The target is a response regulator from Eisenbergiella, possibly a single domain of it.

Target sequence: MEVVIFYDKEAEWYKQCMSEPETDCRLYFRPWEKVYENEWLEEGGPSLAAVVVNGAAGMNCCHEIRKRSRGLPVLWVSDQEGFLAESRRIPVQEFWTQPVSCRLLKRIIQCMLAEYRKSRPSG

Starting nanobody, numbered sequentially along the chain: QVQLVESGGGLVQAEGSLRLSCLVSGDVSEIYFMGWYRQAPGKQREFVARITDDDRILYADSVRGRFTISKDNSKKTLYLQMGSLQPEDTAVYYCRLLSDGFYWGQGTQVTVSS

Predicted structure:
Amino acid sequence: MEVVIFYDKEAEWYKQCMSEPETDCRLYFRPWEKVYENEWLEEGGPSLAAVVVNGAAGMNCCHEIRKRSRGLPVLWVSDQEGFLAESRRIPVQEFWTQPVSCRLLKRIIQCMLAEYRKSRPSG
Amino acid sequence: QVQLVESGGGLVQAEGSLRLSCLVSGDVSEIYFMGWYRQAPGKQREFVARITDDDRILYADSVRGRFTISKDNSKKTLYLQMGSLQPEDTAVYYCRLLSDGFYWGQGTQVTVSS
């Protein structure tokens, strides 16, 4: 399974710990601005998108993903709990606030992939 | 097999209080977080509150200041202390946890009369 991780400068450090061999899926890290490009949607696109992006940029990234894919599961990790209401409107499937360890981020991603595989409705 | 069993629901008058409990039974591995969701008739299930294994807490805006989430790790039990209850809090309340997967309880009914 393939997961795209959109990140900002504050979240770049996840590339080191999330690249360890203990993850059960292939992770693709992209600067969050790449959400506006087509590359990450090519060849059927990912099974899940994680947005680890602080502030309004994270909200804009989630909106763009939802605009381009109605069914793609989205995880949003923000620095601001005030975005919780907006996360439900977009919607994203999981909303978390920093700090989030690499171990917790990996676990959330793994569980989201399993959840959608077991209970995913057709379409 | 992991099971979540909610209890403590019931009928209460407006401005009243209730305490919900969620017991985790079965052979469960690491618990990363536990939380409460609720579903009112004709509405989508909505987030209420969440607590992580390192005790970080998040509340929905609609319950902040009125509800308190807590856990007792030795009893594998999650609590929701609900105060200043209003009719709009009427819902089935569900316990959720994250461990080797996402798990849901069967729910407990909370009814707040005017």
């Amino acid at each position: 399974m393939e997961v795209v991780i959109f990140y900002d400068k504050e979240a770049e450090w996840y590339k080191q710990c999330m690249s360890e061999p203990e993850t059960d899926c292939r992770l693709y890290f992209r600067p969050w601005e790449k959400v506006y490009e087509n590359e990450w949607l090519e060849e059927g696109g990912p099974s899940l998108a994680a947005v680890v992006v602080n502030g309004a940029a994270g909200m804009n990234c989630c909106h763009e993903i939802r605009k381009r894919s109605r069914g793609l599961p989205v995880l949003w990790v923000s620095d601001q709990e005030g975005f919780l209401a907006e996360s439900r409107r977009i919607p994203v499937q999981e909303f978390w606030t920093q700090p989030v360890s690499c171990r917790l981020l990996k676990r959330i991603i793994q569980c989201m992939l399993a959840e959608y595989r077991k209970s995913r409705p057709s379409g | 097999q992991v099971q979540l069993v909610e209890s403590g629901g019931g009928l209460v008058q407006a401005e009243g209080s209730l305490r919900l409990s969620c017991l985790v039974s079965g052979d469960v591995s690491e618990i990363y977080f536990m939380g409460w969701y609720r579903q009112a008739p004709g509405k989508q299930r909505e987030f209420v509150a969440r607590i992580t294994d390192d005790d970080r807490i998040l509340y929905a805006d609609s319950v902040r200041g009125r509800f308190t989430i807590s856990k007792d790790n030795s009893k594998k039990t999650l609590y929701l202390q609900m105060g200043s209850l209003q009719p709009e809090d009427t819902a089935v309340y569900y316990c959720r946890l994250l461990s080797d997967g996402f798990y849901w309880g069967q729910g407990t009914q909370v009814t707040v009369s005017s």

Every structure and binding effect described here is a computed prediction, and none has been measured.

## Trial 1: R50F/R96I

Q: What happens when two binder arginines turn hydrophobic in R50F/R96I?

A: By the model, the variant is far less likely to bind than its parent, the starting design. Arg50, in CDR2, lies against target Trp96 and hydrogen-bonds to the backbone of target Phe95. Arg96, in CDR3, forms a salt bridge with target Glu94. Neither replacement can make these polar links, and the variant has no reliable placement. Either edit could be responsible, and both are dropped.

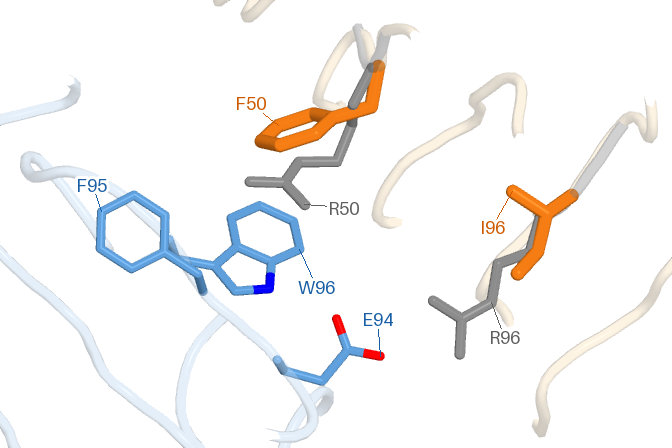
R50F/R96I laid onto the parent's pose near target Glu94, Phe95 and Trp96, with old side chains gray, new ones orange and target residues blue. In every panel, a dashed line is a polar contact in that particular model; a bond that most other predictions lack is treated as absent in the text.

## Trial 2: D100Q

Q: Does removing a CDR3 charge with D100Q matter?

A: The variant is about as likely to bind as the parent, by the model. Binder Asp100 only grazes target Arg107 and Cys111, and glutamine does the same. The charge seems to contribute little at this edge of the interface. The parent stays.

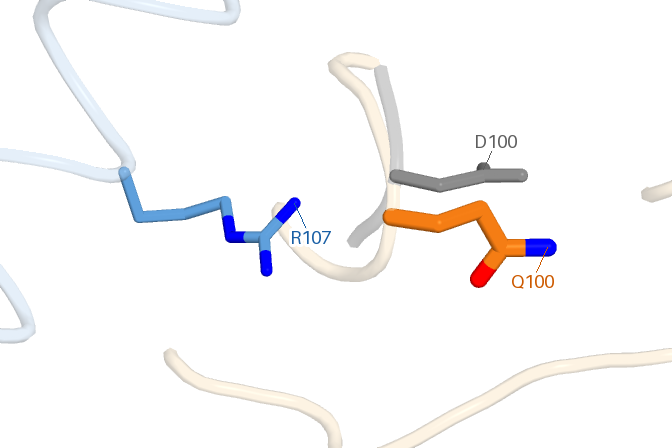
D100Q beside target Arg107.

## Trial 3: F102W

Q: How does a larger CDR3 ring, F102W, fare?

A: The model makes binding far less likely. Binder Phe102 nestles between the target's strand residue Glu94 and helix residues Cys111, Met112 and Glu115. With tryptophan, no dependable complex emerges. The double ring may be too bulky for this spot, and Phe102 stays.

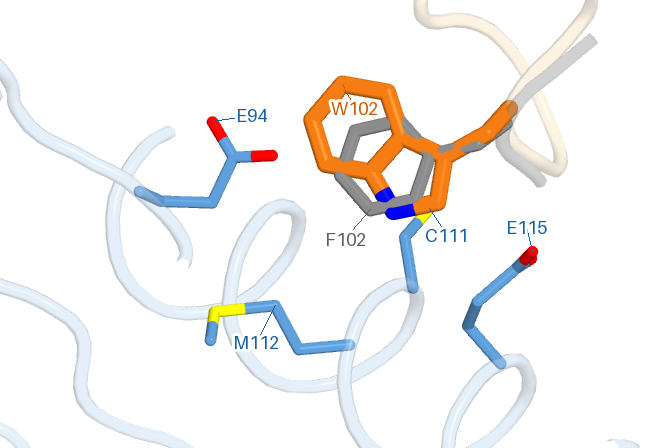
F102W with target Glu94, Cys111, Met112 and Glu115.

## Trial 4: Y32F/L58M

Q: What comes of Y32F/L58M, in CDR1 and CDR2?

A: The predicted likelihood of binding is essentially unchanged. Binder Phe32 rests against the target's helix residues Arg103, Leu104 and Arg107 just as tyrosine does, so the hydroxyl looks dispensable. Met58 keeps leucine's contacts with target Glu81 and Leu84 and also reaches Phe95. The backbone of binder Ser99 gains a hydrogen bond to target Arg107. These additions bring no clear benefit, and neither edit is kept.

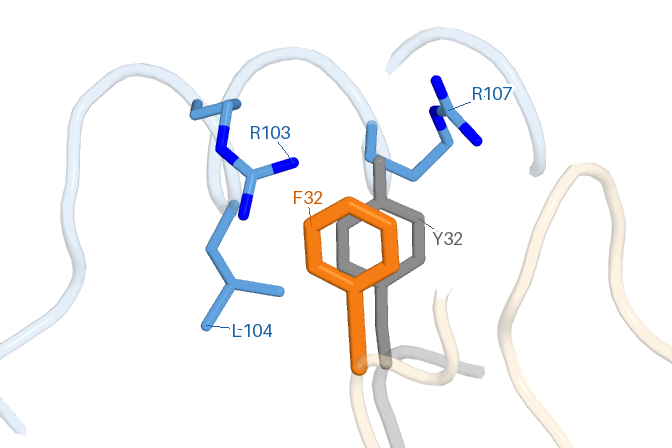
Y32F against target Arg103, Leu104 and Arg107.

## Trial 5: F102P

Q: What does proline do in CDR3 with F102P?

A: It leaves the design less likely to bind, by the model. Binder Pro102 still meets target Cys111 but loses phenylalanine's contacts with Glu94, Met112 and Glu115. Its small ring probably cannot span the site, and it also constrains the backbone. The parent is unchanged.

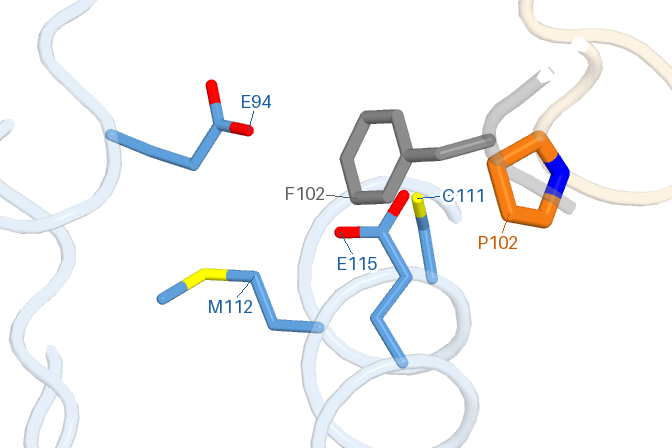
F102P with target Glu94, Cys111, Met112 and Glu115.

## Trial 6: R56P

Q: What does proline do in CDR2 with R56P?

A: This variant is more likely to bind, by the model. Binder Arg56 lies against target Pro99 and hydrogen-bonds to the backbone at Thr97 and Pro99. Pro56 makes no lasting contact here, but the nanobody settles differently, and its Arg50 takes over those backbone bonds.

Binder Gln44 now meets target Arg88, while binder Glu46 loses its salt bridge to that residue. Binder Tyr32 and Phe47 lose touch with target Leu104 and Leu84, respectively. The benefit may come from the new seating or a stiffer CDR2. R56P is carried forward in the new parent.

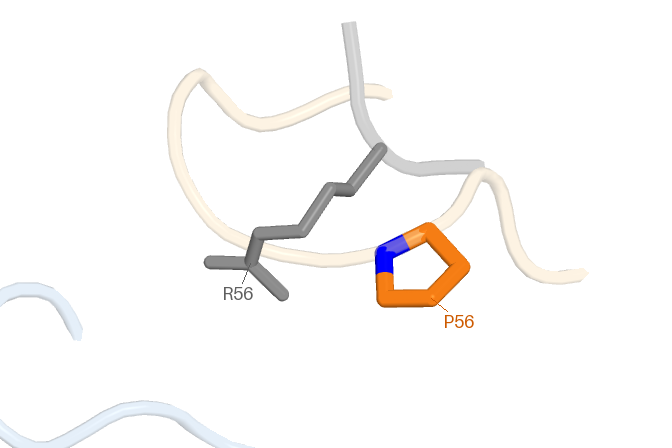
R56P with the earlier binder laid onto the new pose, and no target residue near enough to be drawn.

## Trial 7: D55G

Q: What is the effect of D55G, next to that proline?

A: Binding becomes less likely in the model. Binder Asp55 touches the target's loop residue Ser101 and hydrogen-bonds to its backbone, whereas glycine holds no stable contact. Binder Asp54 picks up a hydrogen bond to Ser101 but gives up its salt bridge with target Arg103. Asp55 appears to secure this part of CDR2, and it stays.

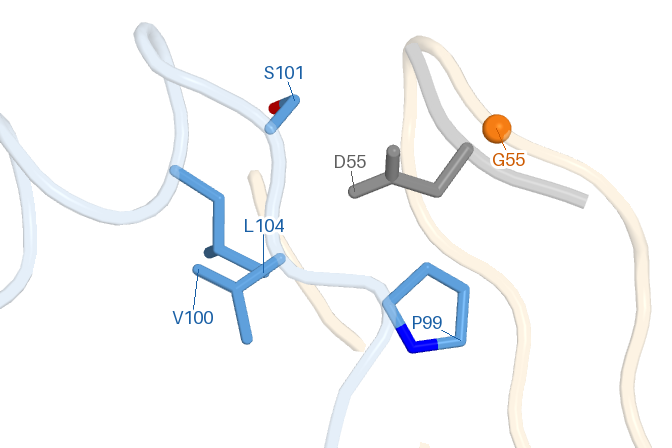
D55G near target Pro99, Val100, Ser101 and Leu104.

## Trial 8: Y32F/D100I

Q: How does Y32F/D100I, in CDR1 and CDR3, compare with the parent?

A: By the model, it is far more likely to bind. Binder Phe32 keeps tyrosine's contacts with target Arg103 and Arg107 and adds Leu104. Ile100 skims target Gln110 and Ala114, where aspartate skims Arg107 and Cys111. Elsewhere, binder Glu30 gains a salt bridge to target Arg107, Phe33 reaches target Leu104, and Arg50 leans against target Trp96. A few contacts go, including the backbone hydrogen bond from binder Ser99 to target Arg107.

A closer fit along the target helix may explain the gain. Neither edit is tested alone, so the credit belongs to the pair, and both enter the new parent.

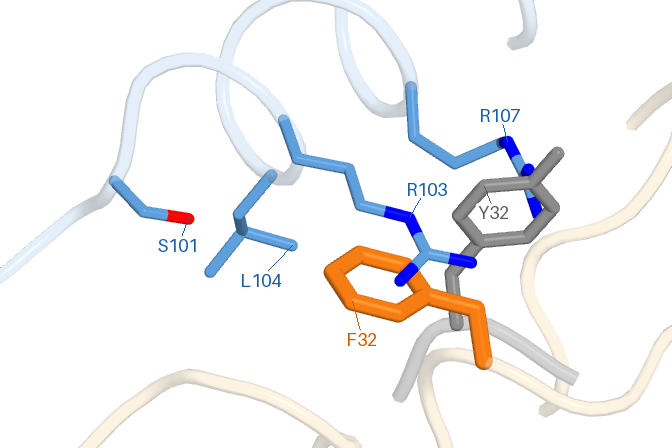
Y32F with target Ser101, Arg103, Leu104 and Arg107.

## Trial 9: L98F

Q: What follows from an aromatic ring in CDR3 with L98F?

A: The design is far less likely to bind, according to the model. Binder Leu98 sits among target Trp96, Arg107, Ile108 and Cys111, and its backbone hydrogen-bonds to Arg107. The phenylalanine variant cannot be positioned with confidence. This largely hydrophobic niche probably suits a branched chain better than a broad, rigid ring. Leu98 stays.

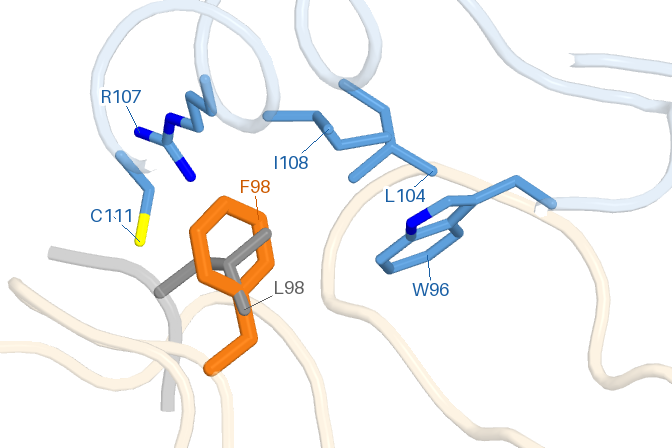
L98F among target Trp96, Leu104, Arg107, Ile108 and Cys111.

## Trial 10: F33L/R50Y

Q: What if CDR1 loses a ring and CDR2 gains one, in F33L/R50Y?

A: The modelled chance of binding falls sharply. Binder Leu33 retains phenylalanine's contacts with target Trp96 and Leu104. Tyr50 keeps the hydrogen bond to the backbone of target Pro99 and touches Leu104, but lacks arginine's links to Trp96 and Thr97.

The nanobody also moves, breaking the contacts of its Glu30 with target Arg103 and its Gln44 with target Arg88. Binder Arg45 ends up near Arg88, where the positive charges may repel. The edits cannot be judged separately, and both are dropped.

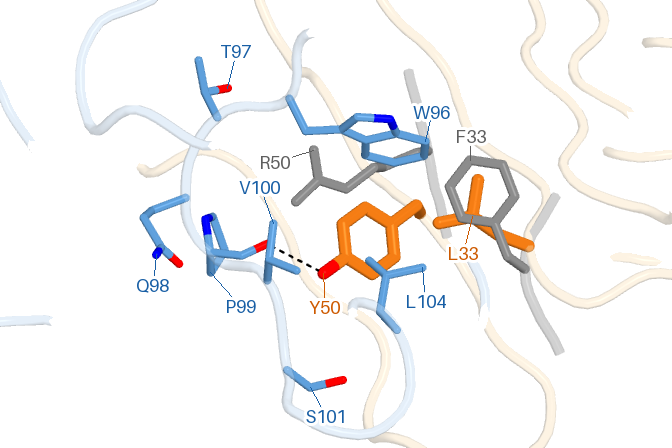
F33L/R50Y beside the target stretch from Trp96 to Ser101, and Leu104.

## Trial 11: F33W/L98K

Q: How does the design respond to more bulk in CDR1 and a charge in CDR3, with F33W/L98K?

A: It is much less likely to bind, by the model. Binder Phe33 and Leu98 both touch target Trp96, with Phe33 also covering target Leu104 and Leu98 covering Ile108. The variant yields no trustworthy arrangement. Lysine could bury a positive charge beside target Arg107, and tryptophan could crowd the patch, but their effects are not separated. The parent stays.

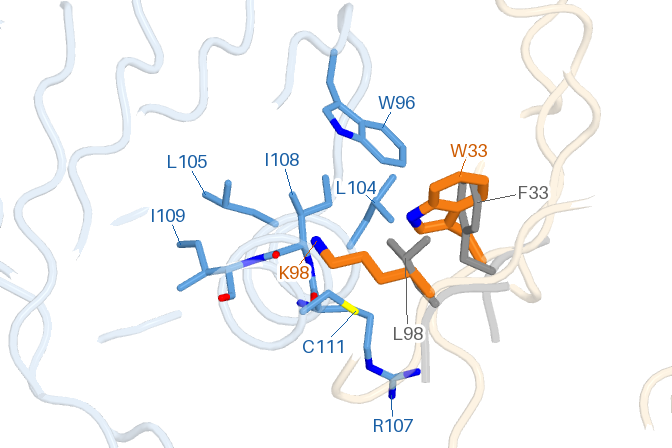
F33W/L98K laid onto the parent's pose, near target Trp96, Leu104, Arg107, Ile108 and Cys111.

## Trial 12: E30Y

Q: What does trading a CDR1 acid for a ring, E30Y, do?

A: The model rates this variant far less likely to bind. Binder Glu30 forms salt bridges with target Arg103 and Arg107, while tyrosine offers only a hydrogen bond to Arg103. Binder Leu98 also loses its backbone bond to Arg107, and Pro56 loses the contact it now has with target Pro99. This positive stretch of helix seems to need a negative partner, so Glu30 is retained.

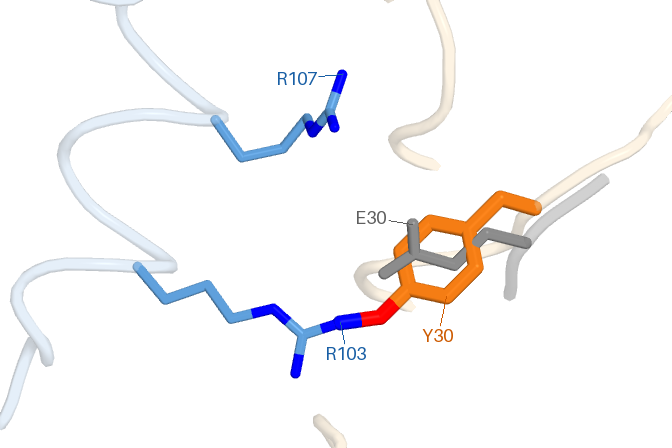
E30Y facing target Arg103 and Arg107.

## Trial 13: F102Y

Q: Does adding a hydroxyl with F102Y make a difference?

A: Yes, predicted binding becomes far less likely. Binder Tyr102 still touches target Cys111 and Met112, but not Glu94 or Glu115, and the backbone bond from binder Leu98 to target Arg107 disappears. The hydroxyl may push the ring out of its seat and disturb CDR3. Phe102 stays.

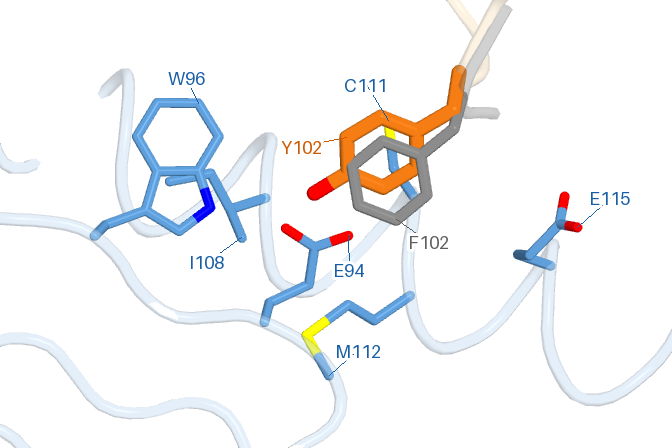
F102Y among target Glu94, Trp96, Ile108, Cys111, Met112 and Glu115.

## Trial 14: T52N/F102L

Q: What is the result of T52N/F102L, in CDR2 and CDR3?

A: The pair is far less likely to bind than the parent, by the model. Binder Thr52 presses against target Leu104, which the more polar asparagine only brushes. Leu102 keeps just target Cys111 of phenylalanine's partners. Binder Glu30, Phe32 and Arg50 also lose contacts with target Arg107, Leu104 and Trp96, respectively. Looser packing at either edited site could contribute, and neither edit is kept.

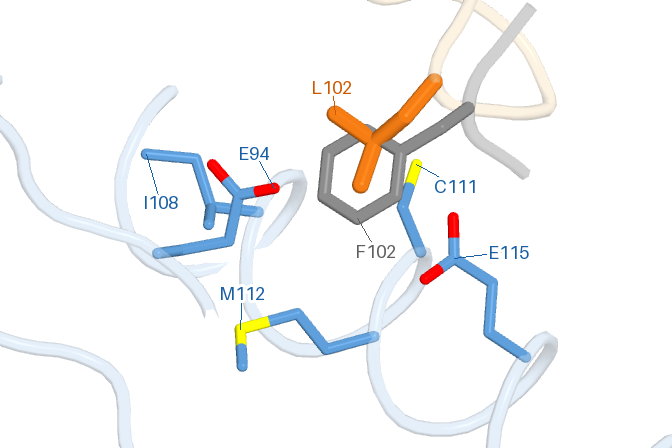
F102L with target Glu94, Ile108, Cys111, Met112 and Glu115.

## Trial 15: D55S/G101D

Q: What happens when CDR2 loses an acid and CDR3 gains one, in D55S/G101D?

A: By the model, the likelihood of binding drops steeply. Binder Asp55 hydrogen-bonds to target Ser101 and touches Leu104, while serine bonds to the backbone of target Pro99 instead. Binder Gly101 only skirts target Cys111 and Ala114, whereas aspartate forms a salt bridge with target Lys118.

The nanobody is repositioned, and its Glu30, Phe33 and Gln44 lose links to target Arg107, Leu104 and Arg88, respectively. The new salt bridge apparently cannot offset these losses. Both edits are dropped.

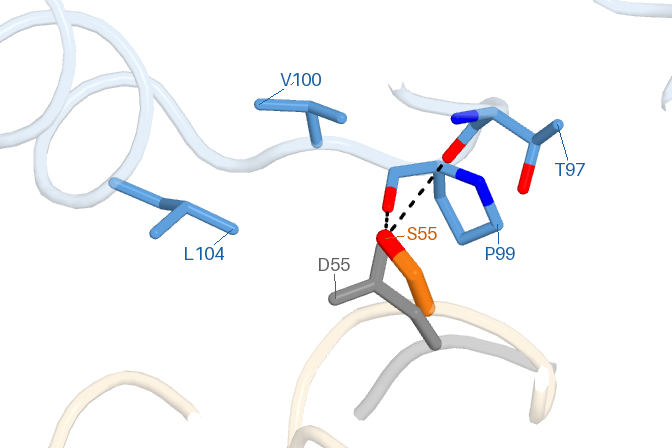
D55S with the earlier binder laid onto the new pose, near target Thr97, Pro99, Val100 and Leu104.

## Trial 16: I100D/G101R

Q: How do neighbouring opposite charges in CDR3, I100D/G101R, fare?

A: They make the design less likely to bind, by the model. Binder Asp100 lightly touches target Arg107 and Cys111 in place of isoleucine's Gln110 and Ala114. Arg101 brings a positive charge close to target Lys118, where glycine has none. Binder Glu30 loses its bridge to target Arg107, and Phe32 and Phe33 both leave target Leu104. Repulsion, the loss of isoleucine or both may be responsible. The parent stays.

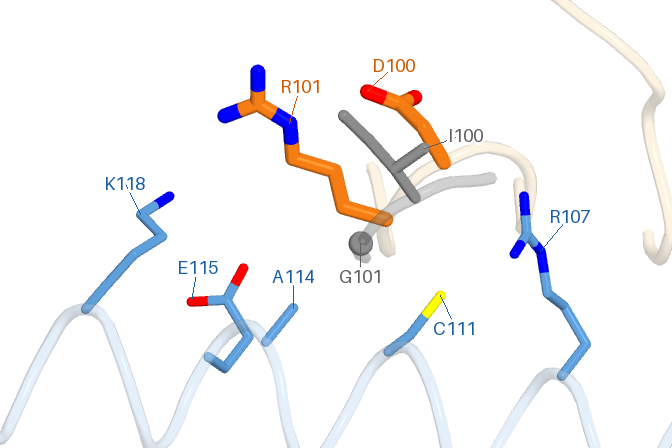
I100D/G101R near target Arg107, Cys111, Ala114, Glu115 and Lys118.

## Trial 17: R50G

Q: What does removing a CDR2 side chain with R50G do?

A: Binding is less likely, by the model. Binder Arg50 lies along target Trp96 and hydrogen-bonds to the backbone at Thr97 and Pro99, and glycine keeps none of this. The nanobody takes up a different position, in which its Glu30 loses the salt bridges to target Arg103 and Arg107. Arg50 probably helps fix the orientation of the whole binder, and it stays.

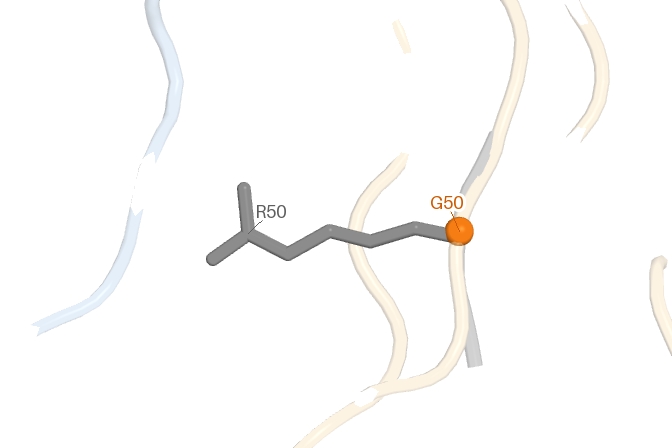
R50G with the earlier binder laid onto the new pose, and no target residue near enough to be drawn.

## The final design

The best design overall is the one from trial 8, carrying Y32F/R56P/D100I. By the model, it is far more likely to bind than the starting nanobody, and its interface is predicted with confidence.

Final sequence: QVQLVESGGGLVQAEGSLRLSCLVSGDVSEIFFMGWYRQAPGKQREFVARITDDDPILYADSVRGRFTISKDNSKKTLYLQMGSLQPEDTAVYYCRLLSIGFYWGQGTQVTVSS

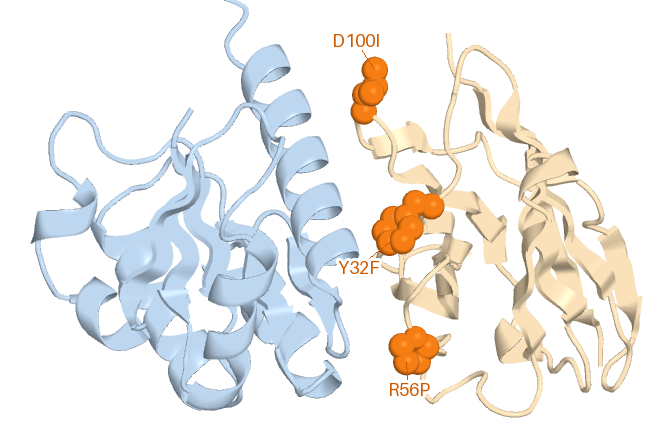
The whole final complex, with the target pale blue, the binder pale orange and side chains that differ from the start as orange spheres.

## What this target wants

The predictions favor closely fitted hydrophobic side chains along the target helix and neighbouring strand. Binder Phe32 and Phe33 cover target Leu104, Leu98 fits between target Trp96 and Ile108, and Phe102 lies against target Cys111 and Met112. Size seems to matter: phenylalanine at 98 fares badly, as do tryptophan, tyrosine and proline at 102.

Around this core, the predictions favor an acid at binder position 30 for target Arg103 and Arg107, Asp55 for target Ser101, and Arg50 for the backbone at target Thr97 and Pro99. Binder Asp54 and Arg96 add salt bridges to target Arg103 and Glu94, respectively, though neither is tested alone.

The favored edits are proline at binder position 56 and the pairing of Phe32 with Ile100, which seem to work largely by reseating other residues. The predictions argue against resizing the core side chains, stripping the polar anchors, or chasing a new contact at the edge at the cost of central ones.